# Fitting a nanobody to the Ruminobacter lipoic acid-binding regulatory protein

This site on the lipoic acid-binding regulatory protein from Ruminobacter posed a problem of mixed chemistry. Aliphatic and aromatic side chains lay among charges, hydroxyls and exposed backbone, so a binder had to cover nonpolar surface without leaving polar groups buried and unpaired.

Target sequence: MTDNTNAPEKEEPKLEELIQFPAKLTFKFIGNNNDAVEGIIKTFFDEKLAIGSQISEGRKSRTGKYVTFNVSATVNDKETLHRIYNEGAELPHVQHVL

Starting nanobody (VHH): EVQLVESGGGLVQPGRSLTLSCAASGFSSSIAEMGWYRQAPGKQRELVAAISNLRIEYADSVKGRFTISRDNAKNSIYLQMNSLRPEDTALYYCAALDWLDERDYWGQGTQVTVSS

Predicted complex (target, then binder):
Amino acid sequence: MTDNTNAPEKEEPKLEELIQFPAKLTFKFIGNNNDAVEGIIKTFFDEKLAIGSQISEGRKSRTGKYVTFNVSATVNDKETLHRIYNEGAELPHVQHVL
Amino acid sequence: EVQLVESGGGLVQPGRSLTLSCAASGFSSSIAEMGWYRQAPGKQRELVAAISNLRIEYADSVKGRFTISRDNAKNSIYLQMNSLRPEDTALYYCAALDWLDERDYWGQGTQVTVSS
Repeated sequence: MTDNTNAPEKEEPKLEELIQFPAKLTFKFIGNNNDAVEGIIKTFFDEKLAIGSQISEGRKSRTGKYVTFNVSATVNDKETLHRIYNEGAELPHVQHVL
Repeated sequence: EVQLVESGGGLVQPGRSLTLSCAASGFSSSIAEMGWYRQAPGKQRELVAAISNLRIEYADSVKGRFTISRDNAKNSIYLQMNSLRPEDTALYYCAALDWLDERDYWGQGTQVTVSS
């Protein structure tokens, strides 16, 4: 009996490994619809990541409970990309980063 | 109206491959996370693979064997399932988590049976 699990037909590269850095990317931050969340996102990019960003408010959810923000930034490496997704999703009032 | 239609299920032998497809209509994928879930008899429904903007997530039990992909032009996601095992036998559901609608959308499921 041969174990074929050690040689998958093609190793699936992670999606971020397909990006050639630096890359200008747009992230969707989904947050609670309040006066604080946009500033928290901006401070995260400006101060924690120290990269410039353009933030625009997008659409509100059906009941108005959530709001989206489109955040464009030039991301220099995959480590920063991971920080955006992981640390961004943990910001106060942020529910998800797409 | 939002609709998700799965296809590609079937009966296959262990070690073989199968590709599932899910066609979506009625919503914008740019604000939704889409994915594949499965439910074996007597078990809870579990995540298999999910895809959003730049992020892909897999259940530990399928890493290295299954690959999720998206074709935004066709509003479709796919699940390539390689090295299938009997424990992969389940009803596979396509799902979309739409933050603007504040709703989850589910297909009716496609059966995958892995049996020698």

All structures and outcomes were computed predictions, and no binding was measured. Residues are numbered sequentially along each chain, without an antibody numbering scheme.

Initially, the binder's CDR1 touched target K28 and H96, while CDR2 lay against target L15, L25, Y85 and L98. CDR3 covered target I30, Y66, Q95 and H96 and the stretch from R59 to T63. Each design was built on the best so far, called the baseline, and compared with it.

## L to P at 54, L to E at 100

Carrying L to P at position 54 and L to E at position 100, the binder was predicted to attach less firmly. Binder L54 had contacted target L15, L25 and Y85, and binder L100 had rested on target R59 and K60. No reliable pose emerged. Proline may have disturbed the backbone hydrogen bond to target Y85, but neither replacement was tested alone.

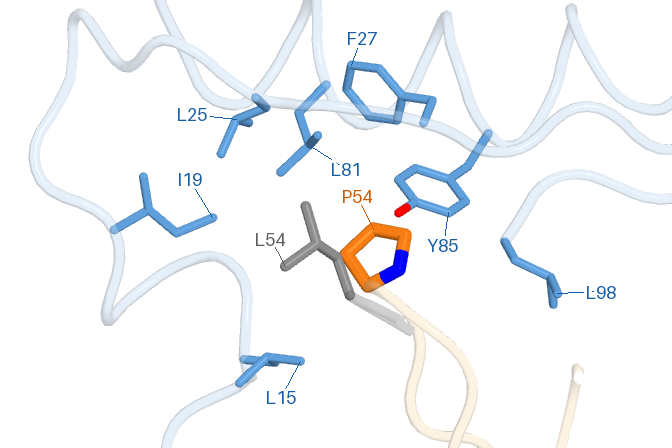
L to P at position 54, overlaid on the earlier pose, with the old side chain gray, the new one orange and target residues, including L15, L25 and Y85, blue. Only one of the repeated predictions is pictured each time, with dashes for its possible hydrogen bonds; a bond that most other predictions lack is treated as absent in the text.

## S to K at 52, W to Y at 99, L to M at 100

For S to K at position 52, W to Y at position 99 and L to M at position 100, the binding prediction was favorable, and all three entered the baseline. In CDR3, Y99 kept tryptophan's partners, while flexible M100 added target S61 and T68 and preserved the backbone hydrogen bond with R62. Binder K52 only grazed target Q95. The binder adopted a different pose, so the gain could not be assigned to one side chain.

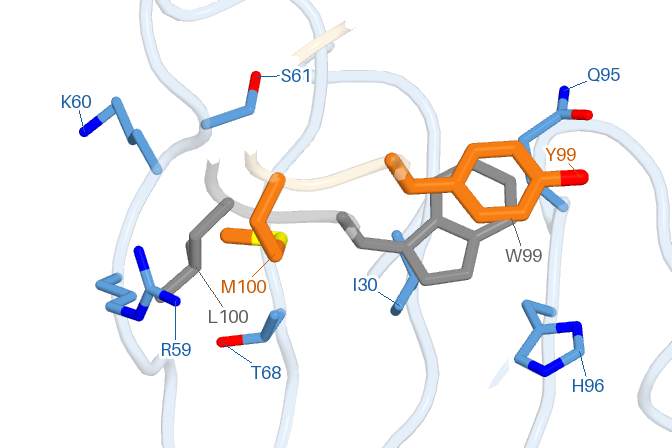
W to Y at position 99 and L to M at position 100, with target I30, R59, S61, T68 and H96.

## A to G at 32, N to Y at 53

The form with A to G at position 32 and N to Y at position 53 was predicted to grip less tightly. Binder A32 had scarcely touched the target, whereas N53 had hydrogen-bonded to target H96 and the backbone of Q95 and V97. A bulky ring probably could not reproduce those bonds, though the new pose was too uncertain to tell.

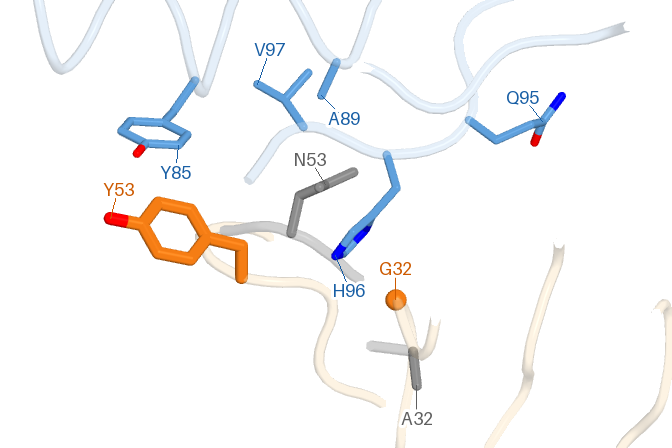
N to Y at position 53 and A to G at position 32, overlaid on the earlier pose beside target A89, Q95, H96 and V97.

## S to Y at 29, Y to F at 99, E to A at 102

With S to Y at position 29, Y to F at position 99 and E to A at position 102, modelled attachment was far weaker and gave no dependable pose. Binder S29 had lacked a steady partner, but E102 had hydrogen-bonded to target S61, T63 and the loop backbone from R62 to K65. Alanine's methyl group cannot accept hydrogen bonds, a likely source of the loss.

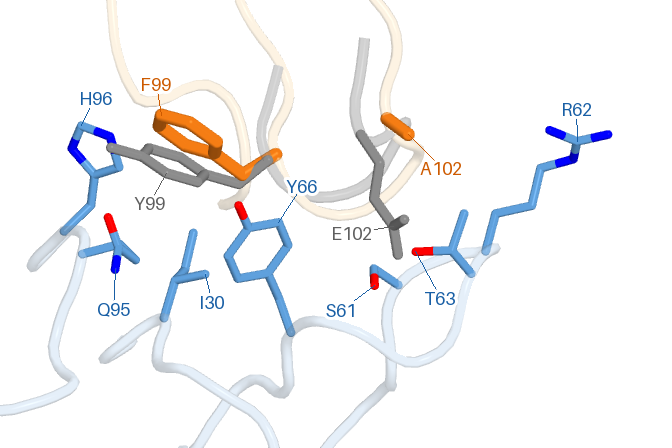
E to A at position 102 and Y to F at position 99, with target S61, T63, Y66 and H96.

## S to R at 29, Y to F at 99

S to R at position 29 with Y to F at position 99 was computed to be unfavorable for binding. Binder F99 kept tyrosine's packing partners, and R29 brushed target L98. As the pose shifted, binder L54 gained target Y85, while binder N53 lost its bond to the target Q95 backbone. Either the missing hydroxyl or the added arginine could have been responsible.

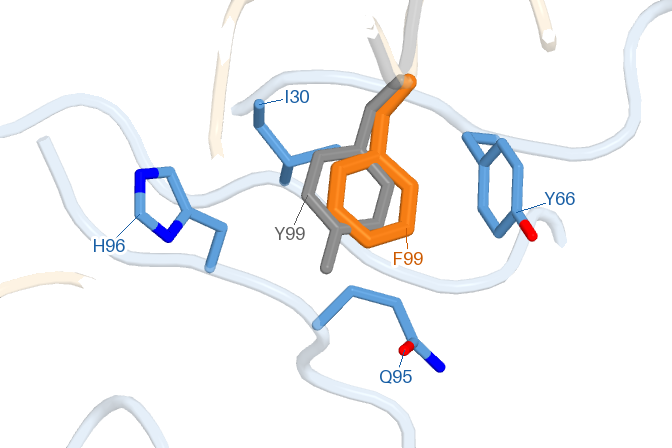
Y to F at position 99, with target I30, Y66, Q95 and H96.

## Y to F at 99, D to E at 101, E to D at 102

The design with Y to F at position 99, D to E at position 101 and E to D at position 102 had a far looser predicted grip and could not be placed reliably. Binder D101 had bonded to target R62 through its backbone, which glutamate could also supply. The shorter D102 was a likelier cause, since it kept the charge but had less reach toward the target loop.

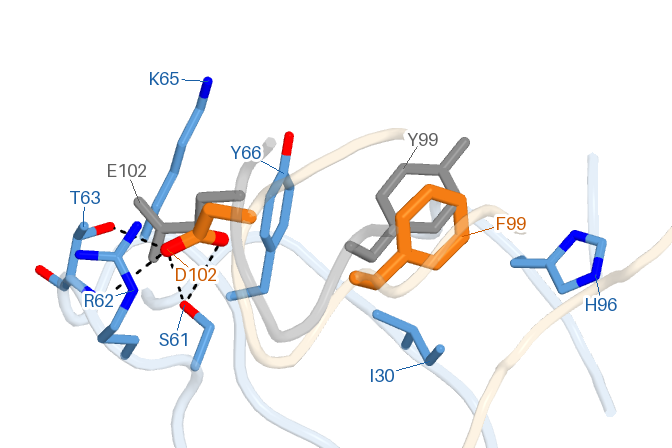
E to D at position 102 and Y to F at position 99, with target S61, T63, K65 and Y66.

## S to Q at 29, R to H at 55, E to V at 102

Carrying S to Q at position 29, R to H at position 55 and E to V at position 102, the binder was expected to attach far less firmly. Its pose was unresolved. Valine lacked the carboxylate that had engaged the target loop, and mostly neutral histidine was unlikely to preserve binder R55's salt bridge with target E90.

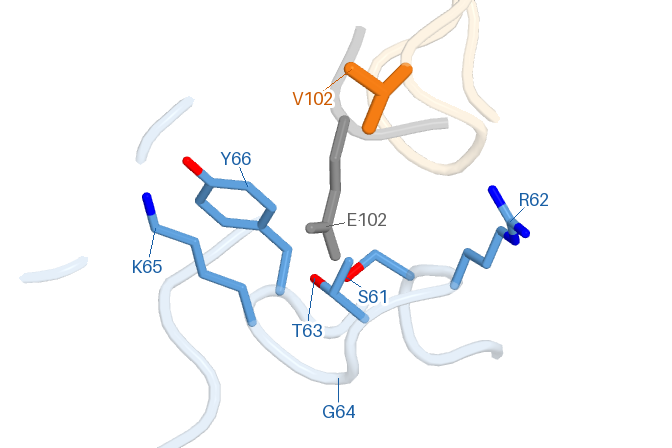
E to V at position 102, with target S61 through Y66.

## L to Y at 97

The predicted effect of L to Y at position 97 on binding was favorable, and it was carried forward. Leucine at this CDR3 position had made no lasting contact, whereas tyrosine lay against target Y66 in a shifted pose. The longer aromatic side chain probably bridged a gap that leucine could not.

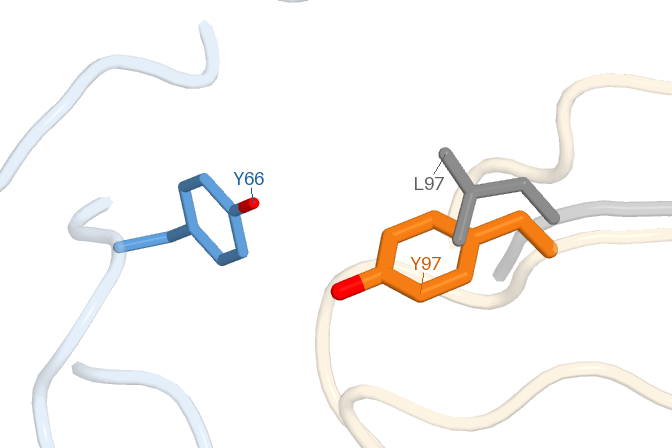
L to Y at position 97, with target Y66.

## N to Q at 53

The form with N to Q at position 53 gripped less tightly in the prediction. Glutamine kept hydrogen bonds to target H96 and the V97 backbone and added packing against V97, but lost the bond to the Q95 backbone. One extra methylene apparently put the amide out of register with this strand.

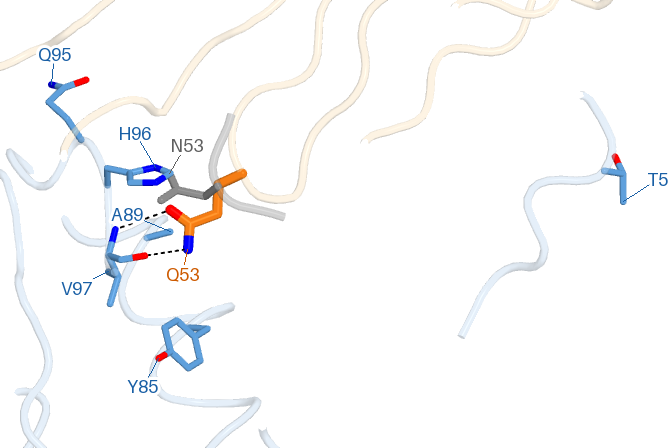
N to Q at position 53, with target A89, Q95, H96 and V97.

## E to M at 33, Y to V at 97

With E to M at position 33 and Y to V at position 97, the binder was modelled as attaching far less firmly. Binder M33 lost glutamate's marginal contact with target Q95, and V97 no longer reached target Y66. A new bond from binder E102 to the target G64 backbone did not compensate. This supported a ring at position 97, although methionine may have contributed to the loss.

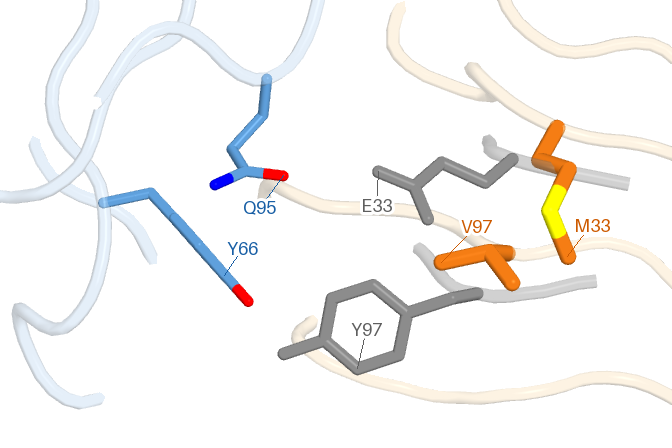
Y to V at position 97 and E to M at position 33, with target Y66 and Q95.

## L to K at 54, Y to D at 99

For L to K at position 54 and Y to D at position 99, the binding prediction was strongly unfavorable. Lysine retained leucine's contact with target Y85. Aspartate touched target I30 and hydrogen-bonded to H96, but gave up the ring's packing against Y66, Q95 and H96. A small, charged group probably suited this broad patch poorly.

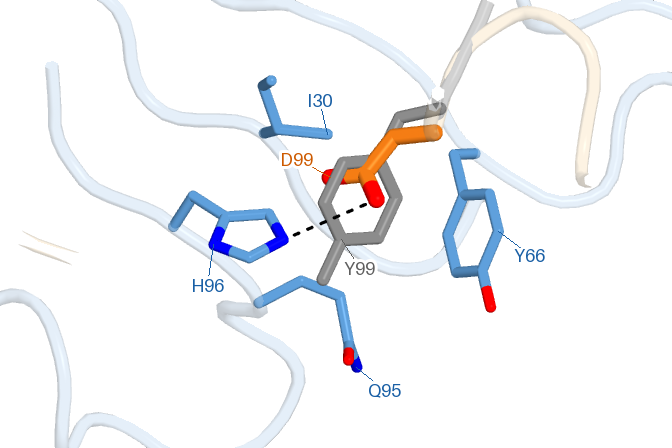
Y to D at position 99, with target I30, Y66, Q95 and H96.

## L to N at 54, R to Q at 103

The design with L to N at position 54 and R to Q at position 103 was predicted to grip about as tightly, and the baseline stood. Binder N54 traded packing against target Y85 for a hydrogen bond to N86, suggesting that this helix accepted polar partners too. Neither side chain at position 103 engaged the target steadily.

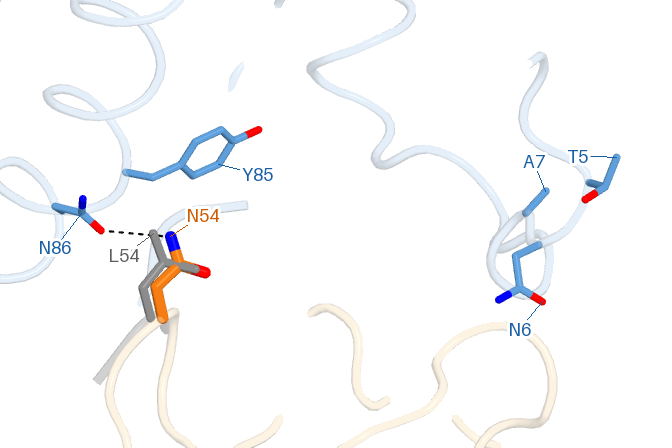
L to N at position 54, with target Y85 and N86.

## A to G at 32, I to T at 56

Carrying A to G at position 32 and I to T at position 56, the binder was predicted to attach more firmly, and both replacements were kept. The contacts did not explain the gain. Position 32 still only skimmed target H96, position 56 still had no steady partner, and binder N53 lost its hydrogen bond to target H96 as the pose moved.

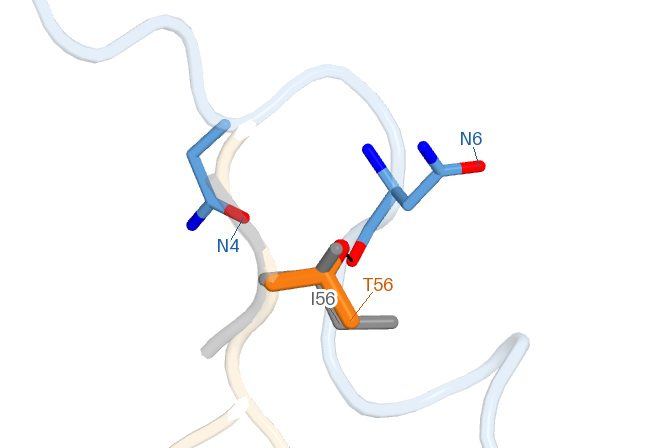
I to T at position 56, with the old binder overlaid on the new pose near target N4 and N6.

## I to T at 31, N to Q at 53, L to K at 54

Together, I to T at position 31, N to Q at position 53 and L to K at position 54 were unfavorable for computed binding. Binder T31 settled against target L98, and binder K54 added a hydrogen bond to target N86. However, glutamine again missed the target Q95 backbone, and binder S29 lost a bond to target K28. Those losses may have outweighed the additions.

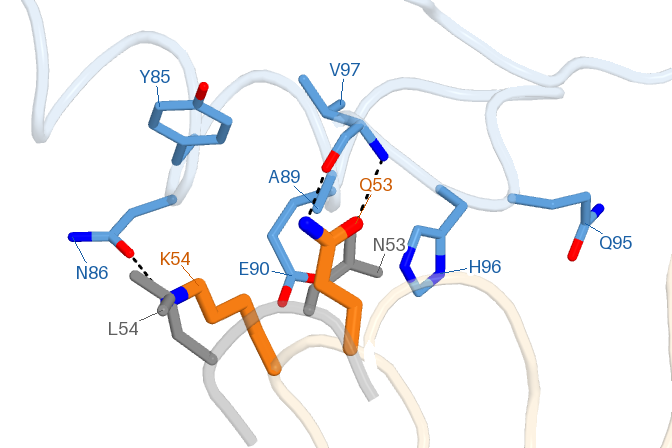
N to Q at position 53 and L to K at position 54, with target N86, A89, Q95 and V97.

## M to W at 100, E to D at 102

The form with M to W at position 100 and E to D at position 102 had a far weaker modelled grip. Tryptophan gained packing against target R62 but lost K60 and T68. Aspartate stayed beside the target loop without any of glutamate's hydrogen bonds, again suggesting that length mattered. A new hydrogen bond from binder Y97 to target Y66 and a salt bridge from binder D101 to target R62 did not offset this.

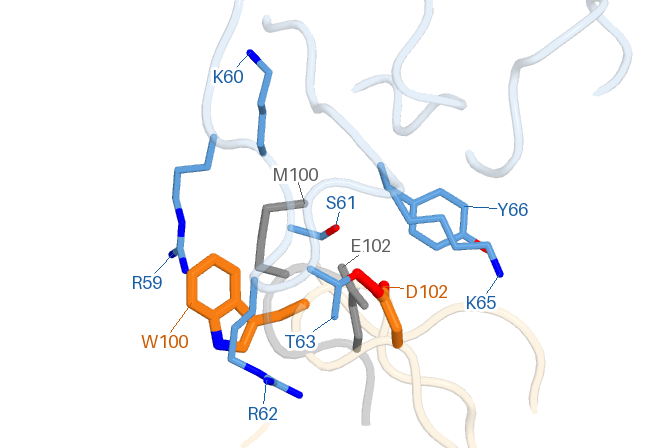
M to W at position 100 and E to D at position 102, with target R59 through T63, K65 and Y66.

## S to A at 30, L to V at 54, Y to A at 99

With S to A at position 30, L to V at position 54 and Y to A at position 99, attachment was expected to be less firm. Binder A30 met target L98, and binder V54 reached target Y85 as well as N86. Of the ring's partners, binder A99 kept only target Y66, the likeliest cost, although the bond from binder S29 to target K28 also disappeared.

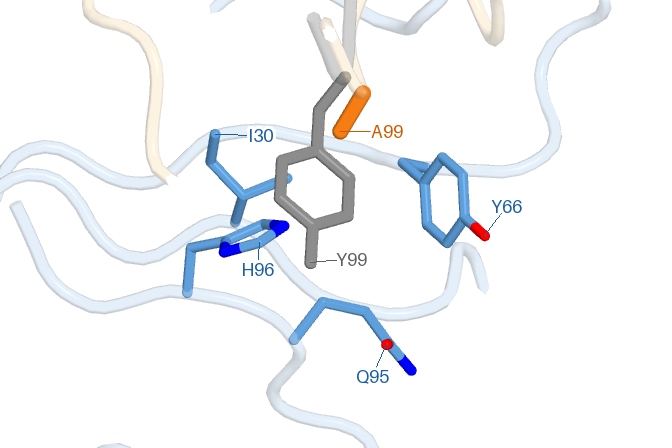
Y to A at position 99, with target I30, Y66, Q95 and H96.

## S to T at 30, L to V at 54, R to N at 55

S to T at position 30, L to V at position 54 and R to N at position 55 were jointly favorable for predicted binding and joined the baseline. Threonine, with its extra methyl, turned a glancing contact with target I30 into packing. Valine covered target Y85 and N86, where leucine had covered only N86. Position 55 remained marginal to target E90, so closer packing plausibly explained the shared gain.

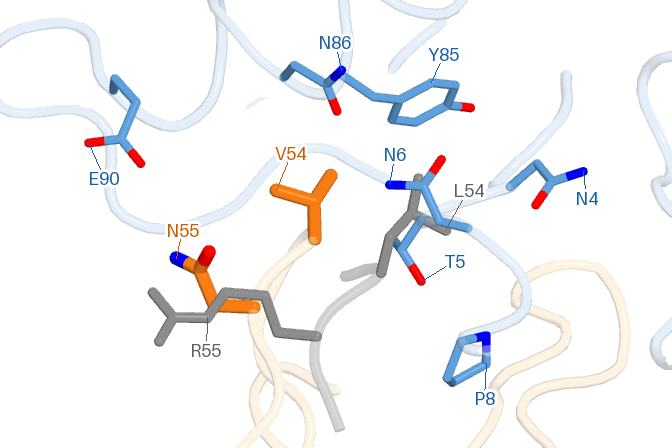
L to V at position 54 and R to N at position 55, with target Y85, N86 and E90.

## T to Y at 30, K to Y at 52

The design with T to Y at position 30 and K to Y at position 52 was predicted to grip far less tightly. Binder T30 had fitted against target I30, and binder K52 had lightly touched target Q95 and H96. The rings may have crowded these strands, but no trustworthy pose was available to show it.

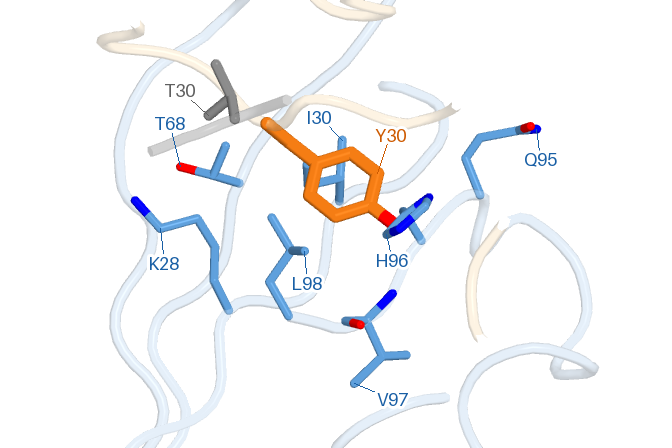
T to Y at position 30, overlaid on the earlier pose beside target K28, I30, H96 and L98.

## The resulting design and the target's preferences

The best design was the baseline completed by the replacements at positions 30, 54 and 55, and it was predicted to bind far better than the start. Its new residues were T30, G32, K52, V54, N55, T56, Y97, Y99 and M100.

Final sequence: EVQLVESGGGLVQPGRSLTLSCAASGFSSTIGEMGWYRQAPGKQRELVAAIKNVNTEYADSVKGRFTISRDNAKNSIYLQMNSLRPEDTALYYCAAYDYMDERDYWGQGTQVTVSS

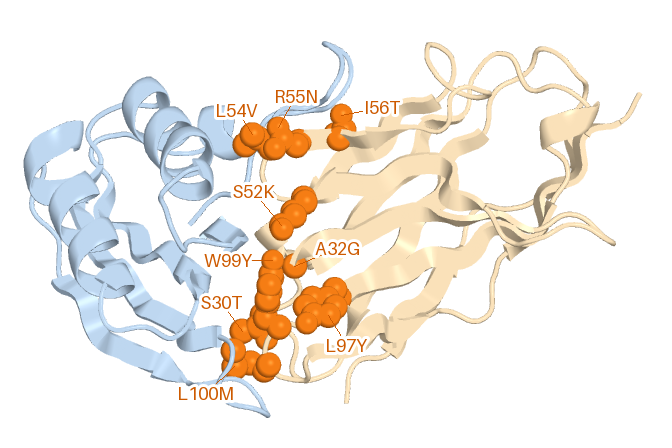
The whole final complex, with the target pale blue, the binder pale orange and side chains that differ from the start as orange spheres.

The predictions favored an interface carried mainly by CDR3. Glutamate at position 102 hydrogen-bonded to the target loop at S61 to T63, and every design replacing it fared far worse, though always alongside other replacements. The preferred designs placed tyrosine at 99 across target I30, Y66, Q95 and H96, with flexible methionine at 100 against target R59 to S61 and T68. The binder backbone at 100 and 101 held target R62. Tyrosine at 97 helped on its own, although its contact with target Y66 was not among the final design's main ones.

Elsewhere, the predictions favored asparagine at 53 for the backbone of target Q95 and V97, serine at 29 for target K28, and compact side chains at 30 and 54, with some tolerance for polarity at 54. They argued against lengthening residue 53 and, less directly because the replacements came in groups, against a shorter or nonpolar residue at 102, a small or acidic one at 99, proline at 54, and paired bulky rings at 30 and 52.